A leucine on an exposed helix lies at the heart of this site on a GP-PDE domain-containing protein, with more leucines beside it and charged side chains around the rim.

The target sequence, possibly one domain of the protein, is: MTERIRHPYLDHPGPIAFAHRGGTANGLENTARQFRRAVEAGYRYIETDVHTTRDGRLVAFHDATLDRVTDGTGRIADLPWRDVARARVAGEEPVPLFEELLETFPEVRWNVDVKAEAALLPFLDLVGRTGSWDRICLGSFSEARVVRAQRLAGPRLATSYGTRGC

The starting binder, a 122-residue nanobody, is: QVQLQESGGGLVQPGGSLRLSCAASGFTSGIQVMYWVRQAPGEGREWVSVIFPSSGSTYYADSVKGRFTIARDNVKNTLYLLMDSLKSDDTAVYYCAAIEVDVSLDILKEHWGQGTQVTVSS

Predicted starting complex, target first:
């Protein structure tokens, strides 16, 4: 007889509902303002995306480039954090550091889509340094990236391939 | 070319200690993680421990936690695994590995050593 053991990330009363990028309704996806609105609306599970800057800072952002949703331009991986920090989503909100989001929203459990190979290791190190294993599920459509994450972090990391598996 | 060379393996009695070394050369600026893996005879590879050199953060498999210590000497570019309270179950070939990343090109390369034998036996 095999019992199923659930990762603490999933240990939450009631059905699990995700706020995708914190909500996209007013062009402010992946911003602290939208994440706060999602929490105020009752969400405790939030999906976001991370990229790394050229100098290794993790930001919450979907696209590889700033151009679509901000007043900035260029690939995040080619820019230092100081340049990304000047960009404004919809001309209003800064691009957030993921480390700051972890601190600002302690009640939130995050489904994090790691969008680049270069972001994986800084992400795993951040989760470890902050002790946030129970609040994090790593998502990716890259099977190789998920397998590498599991090899480096062990069973304490919740993972999903695609939209399933947390 | 990044090259990794393990040393320090050998025969030791149960309860004994060993220090493994992994000398690294040919580095570019992209090494983000180094780690140890072991492979017992007839078994698959088992993750042992990892260090993130930038932060100094370290992590261990449950099977070795409290007995093994991973460390890195950045001046010598050498990774260590300090193994205490060794048991027969620790008998394996121990491999050093490193992951190198170019952020701009989004290229990840994994490098492996040739392994060093640890045998725990009376």
């Amino acid at each position: 007889m095999t019992e199923r053991i659930r990762h603490p990330y999933l240990d939450h009363p009631g059905p699990i509902a995700f706020a995708h990028r914190g909500g996209t309704a007013n062009g402010l996806e992946n911003t602290a303002r939208q994440f706060r609105r999602a929490v105020e609306a009752g969400y405790r599970y939030i999906e976001t995306d991370v990229h790394t800057t050229r100098d290794g800072r993790l930001v919450a952002f979907h696209d590889a480039t700033l151009d679509r949703v901000t007043d900035g331009t260029g690939r995040i991986a080619d820019l230092p954090w100081r340049d990304v920090a000047r960009a404004r989503v919809a001309g209003e909100e800064p691009v957030p550091l993921f480390e700051e989001l972890l601190e600002t929203f302690p009640e939130v459990r995050w489904n994090v889509d790691v969008k680049a190979e270069a972001a994986l290791l800084p992400f795993l190190d951040l989760v470890g340094r902050t002790g946030s294993w129970d609040r994090i599920c790593l998502g990716s459509f890259s099977e190789a990236r998920v397998v590498r994450a599991q090899r480096l972090a062990g069973p304490r990391l919740a993972t999903s391939y695609g939209t399933r598996g947390c | 070319q990044v090259q990794l060379q393990e040393s320090g393996g050998g025969l030791v009695q149960p309860g004994g200690s060993l220090r493994l070394s992994c000398a690294a050369s040919g580095f570019t600026s992209g090494i983000q993680v180094m780690y140890w893996v072991r492979q017992a005879p007839g078994e698959g590879r088992e993750w042992v421990s990892v260090i993130f050199p930038s932060s100094g953060s370290t992590y261990y498999a449950d099977s070795v936690k409290g007995r093994f210590t991973i460390a890195r000497d950045n001046v010598k570019n050498t990774l260590y695994l300090l193994m205490d309270s060794l048991k027969s179950d620790d008998t394996a070939v121990y491999y050093c590995a490193a992951i190198e990343v170019d952020v701009s090109l989004d290229i990840l390369k994994e490098h492996w050593g040739q392994g060093t034998q640890v045998t725990v036996s009376s």

Numbering runs sequentially along each chain and follows no antibody scheme. The structures and every change in binding come from computation, not measurement.

That leucine, target L121, initially meets binder V33 in CDR1 and I99 in CDR3. CDR2 lies against target L124, D125 and L152, while CDR3 extends to target E117 and A118. Each variant is built on, and compared with, the best design so far, called the working design.

The binder is changed by Q32I and V50F. Its Q32 grazes target L121, and its V50 rests on target L152. What follows for predicted binding is severe impairment. No reliable binding arrangement emerges, so contacts cannot explain the loss or assign it to either swap.

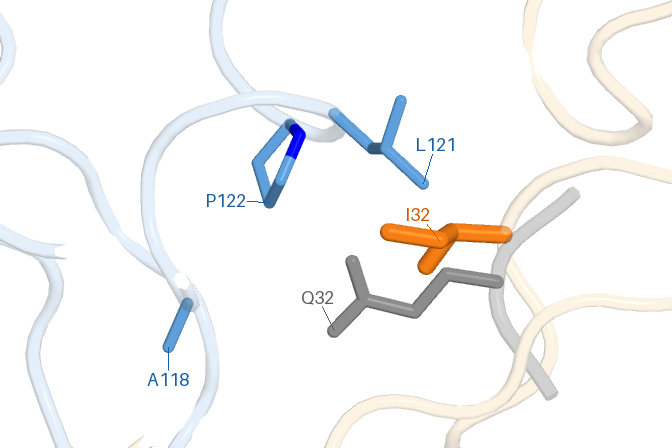
Q32I is shown with the old side chain gray, the new one orange, and target A118, L121 and P122 blue. Throughout, dashed lines are the polar contacts of just the one model drawn; the description keeps to bonds found in a majority of the models.

Binder F52 lies against target L124 and D125, and binder L108 against target E117 and R148. If F52T and L108I are made, binding is likely to be far poorer. The modelled complex is too uncertain to read; loss of the aromatic ring is one possible cause.

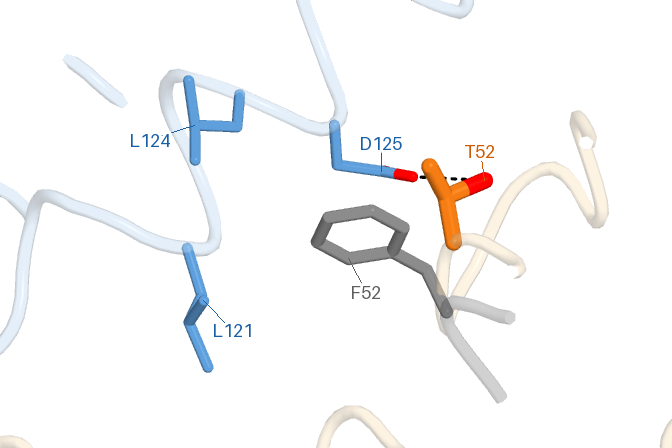
F52T is shown beside target L121, L124 and D125.

As for V33A, which trims a side chain touching target L121, the binder ends up with about the same predicted affinity. Alanine still reaches that leucine, suggesting that valine's extra methyl groups are dispensable. The swap is not kept.

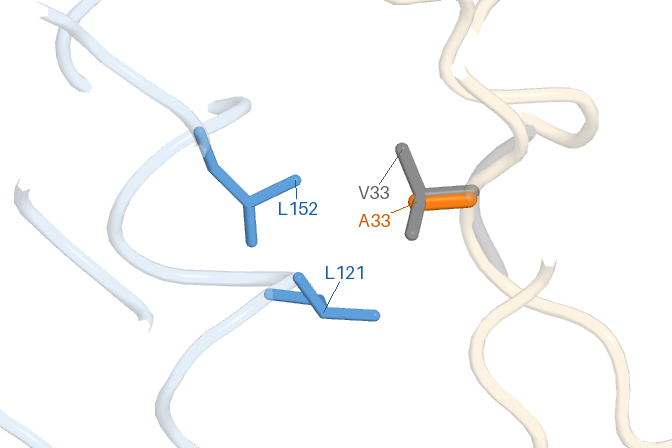
V33A is shown with target L121 and L152.

With L108A, which shortens the CDR3 side chain lying on target E117 and R148, the binder is expected to bind more tightly. Alanine still touches E117, and binder W47 gains a hydrogen bond to the backbone of target R151, although some contacts elsewhere disappear. A small residue may settle more easily against this charged patch. This variant becomes the working design.

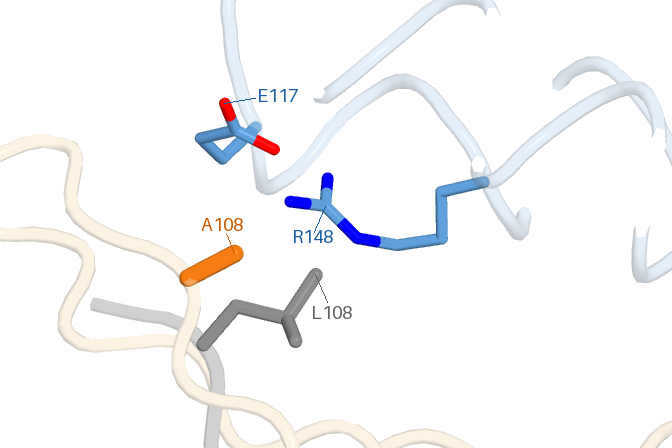
L108A is shown with target E117 and R148.

The binder is next changed by I107T and E110D. Its I107 only brushes target E117, while its E110 forms salt bridges with target R148 and R151. The predicted result is enhanced binding, and both swaps are kept. Threonine remains peripheral, whereas aspartate holds both bridges and also rests against R148. Binder W47 adds contacts along target L152 to G154. The shorter acid may draw the surfaces together, though this pair alone cannot apportion credit.

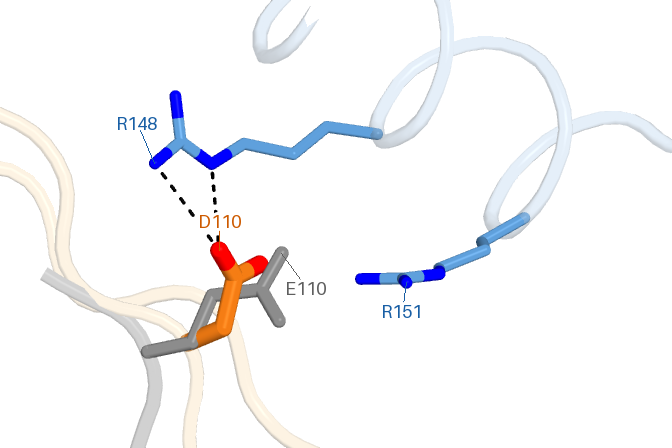
E110D is shown with target R148 and R151.

If V101R is made, replacing a CDR3 valine that sits on target A118, predicted binding is poorer. Arginine keeps that contact, but binder V103 loses its own contact with A118. A long, charged side chain probably disturbs the loop's fit over this small nonpolar spot.

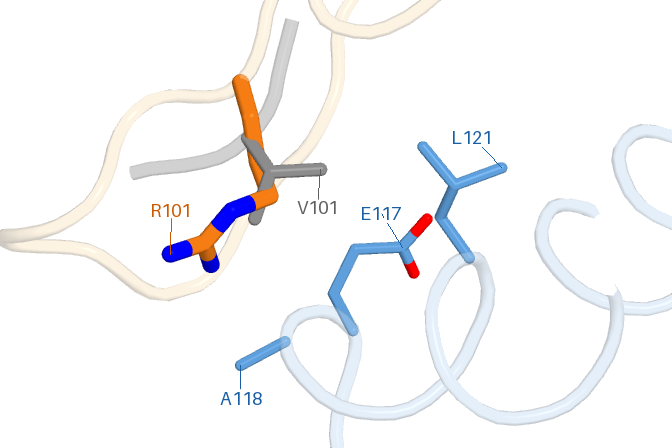
V101R is shown near target E117, A118 and L121.

As for V101T and D110K, which alter that same valine and the aspartate paired with target R148 and R151, the binder ends up binding far worse in the prediction. It finds no dependable placement. Lysine facing two arginines suggests charge repulsion, although the threonine may contribute.

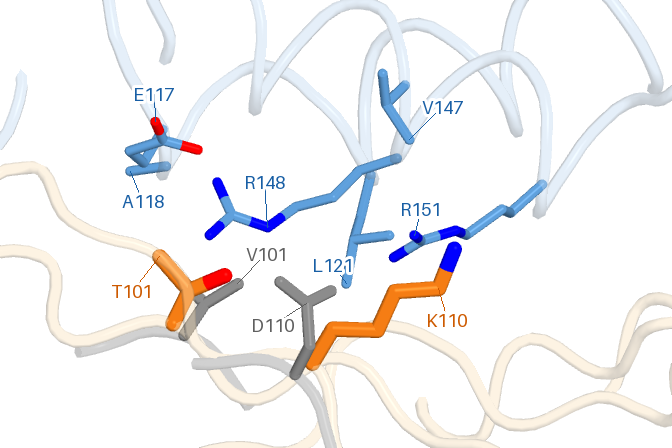
D110K and V101T are laid onto the earlier design's pose, beside target E117, A118, L121, R148 and R151.

Binder V33 now touches target L121 and L152, and binder I99 touches target R148 and L152. With V33W and I99Y, the binder is expected to bind much less tightly. Tryptophan retains both leucines, and tyrosine leaves L152 while gaining a hydrogen bond to target E117. Meanwhile, binder Y59, D106 and A108 lose hydrogen bonds, as though the large rings were wedging the surfaces apart.

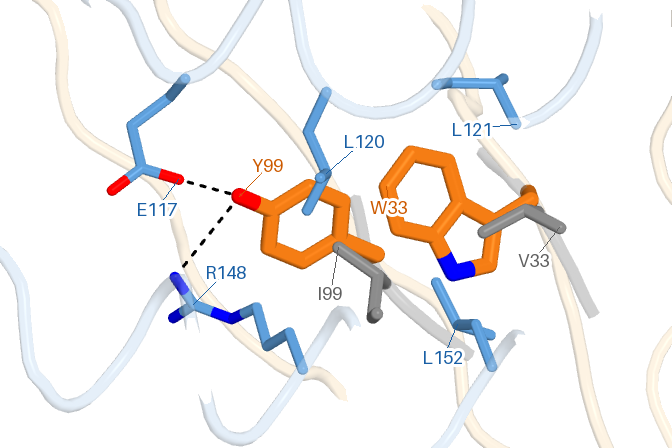
I99Y and V33W are shown among target E117, L120, L121, R148 and L152.

The binder is changed by Y35T and S55D, where its tyrosine lies on target R151 and L152 and its serine hydrogen-bonds to target D125. What follows is a predicted impairment. Threonine reaches only L152, and aspartate gives up the serine's bond, merely grazing target R129. Either the lost ring or an acid placed near D125 could account for this.

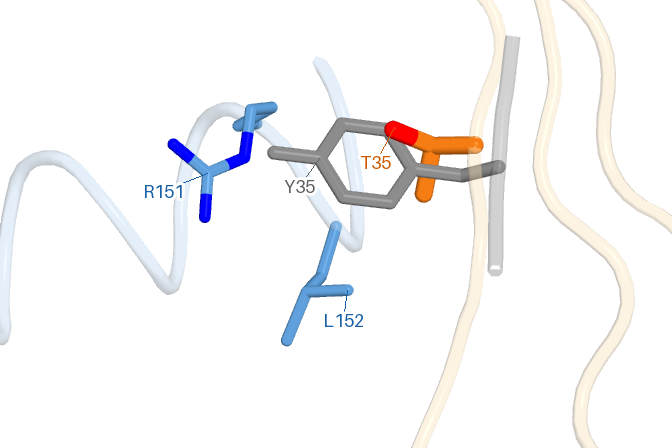
Y35T is shown with target R151 and L152.

Binder V33 contacts target L121 and L152, while binder F52 spans target L121, L124 and D125. If V33Y and F52I are made, binding is predicted to be much poorer. Tyrosine keeps only L121, and isoleucine only D125. The pair appears to spoil coverage of the leucine patch, whose burial away from water should favor association.

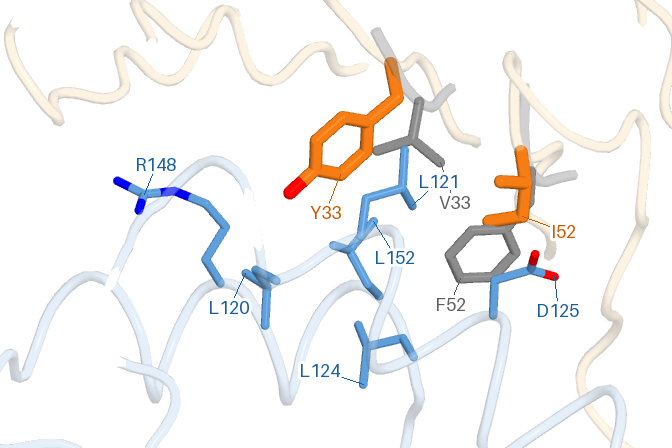
V33Y and F52I are shown with target L121, L124, D125 and L152.

Binder S54 has no consistent partner, and binder I99 rests on target R148 and L152. As for S54A with I99V, the binder ends up with better computed binding, and both swaps enter the working design. Alanine just reaches target D125, valine preserves both of isoleucine's contacts, and binder V101 now meets target L121. Slightly less bulk may improve the fit, but other contacts are lost and neither swap is tested alone.

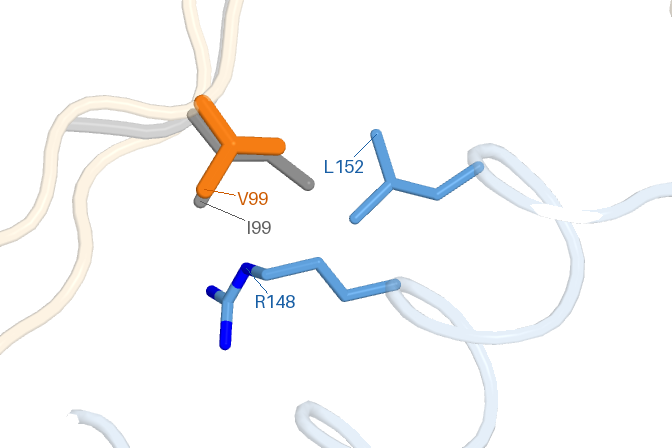
I99V is shown with target R148 and L152.

Binder V99 touches target R148 and L152. Binder D106 lies against target A116 and E117 and hydrogen-bonds to the backbone of E117 and A118. With V99W and D106Y, the binder is expected to bind far less tightly. No trustworthy complex is available to inspect. Tryptophan may be too large, and tyrosine removes a carboxylate well suited to the backbone amides at the start of a helix.

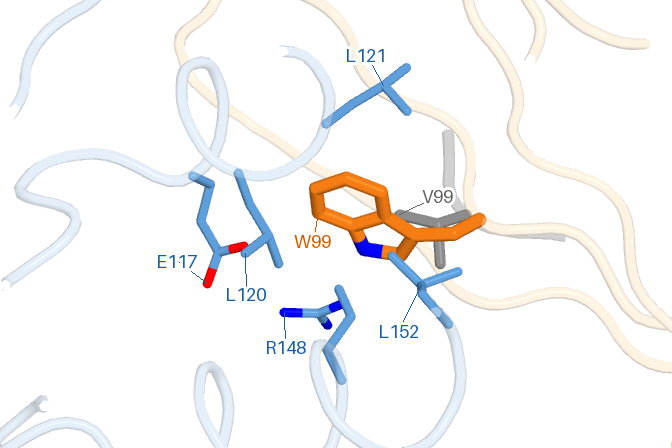
V99W is shown among target E117, L120, L121, R148 and L152.

The binder is changed by D110E, lengthening the acid that now forms a salt bridge with target R148. Predicted binding is impaired. Glutamate still touches R148 but bridges to target R151 instead, and binder Y59 loses its hold on target G128 and R129. Because the charge is unchanged, this single swap suggests that side-chain length matters here.

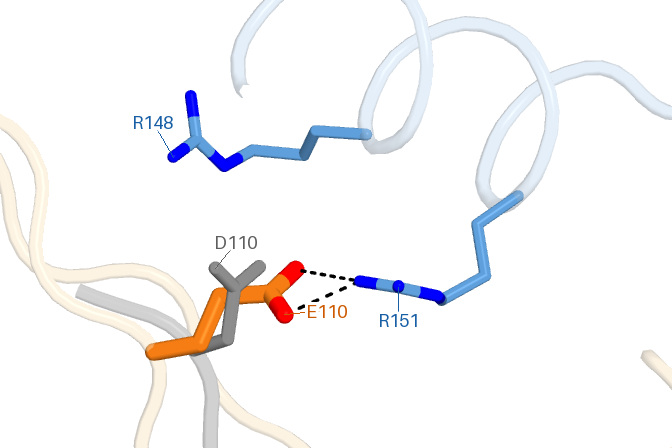
D110E is shown with target R148 and R151.

Binder V103 rests on target A118, and binder T107 skims target E117. If V103L and T107R are made, modelled binding is comparable. Both new residues keep the old contacts, and arginine forms no salt bridge with E117. These positions seem tolerant, but the working design stays unchanged.

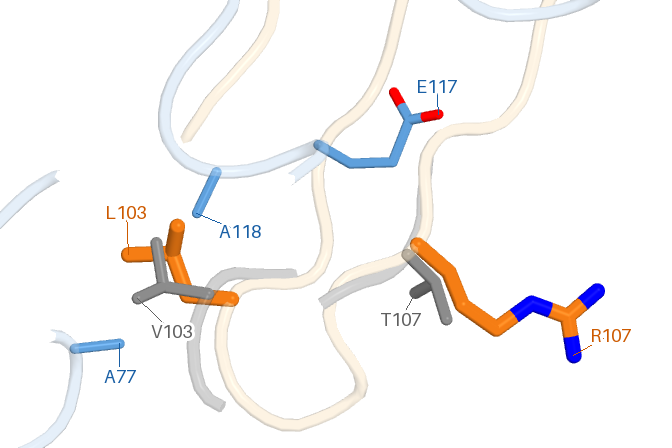
V103L and T107R are shown near target A77, E117 and A118.

Binder Y59 lies on target G128 and hydrogen-bonds to the backbone of target R129, while binder A108 touches target E117 and R148. As for Y59F with A108L, the binder ends up with far worse predicted binding. Phenylalanine stays on G128 but, lacking the hydroxyl, loses the bond. Leucine adds a contact with target L120, yet binder W47 loses its bond to target R151. This mirrors the earlier effect of shortening binder position 108, although both swaps may share the cost.

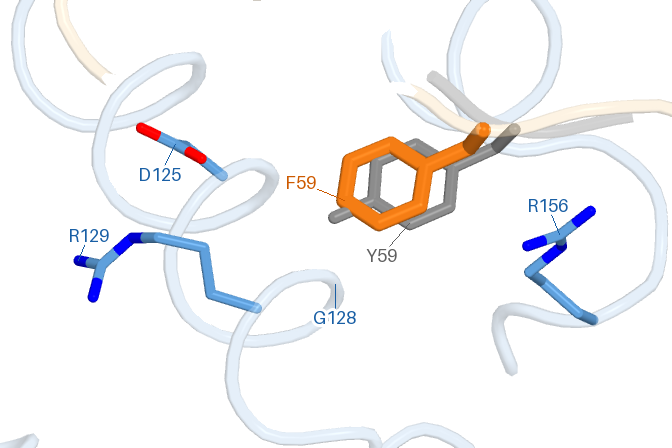
Y59F is shown with target D125, G128, R129 and R156.

The best design overall carries S54A, I99V, I107T, L108A and E110D. It is predicted to bind far better than the starting nanobody, with moderate confidence in the modelled interface.

Its sequence is: QVQLQESGGGLVQPGGSLRLSCAASGFTSGIQVMYWVRQAPGEGREWVSVIFPASGSTYYADSVKGRFTIARDNVKNTLYLLMDSLKSDDTAVYYCAAVEVDVSLDTAKDHWGQGTQVTVSS

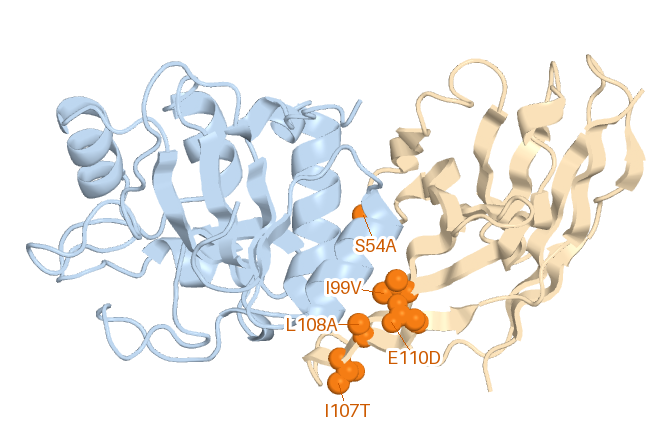
The whole final complex shows the target in pale blue and the binder in pale orange, with side chains that differ from the start as orange spheres.

The predictions favor a binder that covers the target's leucine patch with compact nonpolar side chains, as V33, V99 and V101 do, flanked by the rings of Y35 and F52. Around this core, hydrogen bonds run from binder W47, Y59 and D106 to the target backbone, and from binder S55 to target D125. The clearest preferences, each supported by a single swap, lie beside target R148: alanine over leucine at binder position 108, and aspartate over glutamate at 110. Binder positions 103 and 107 appear more permissive.

The predictions disfavor arginine at binder position 101. On the less certain evidence of paired swaps, they also disfavor large aromatics at 33, 50 and 99, a positive charge at 110, removal of the ring at 35 or 52, and loss of the hydrogen bonds made by 55, 59 and 106.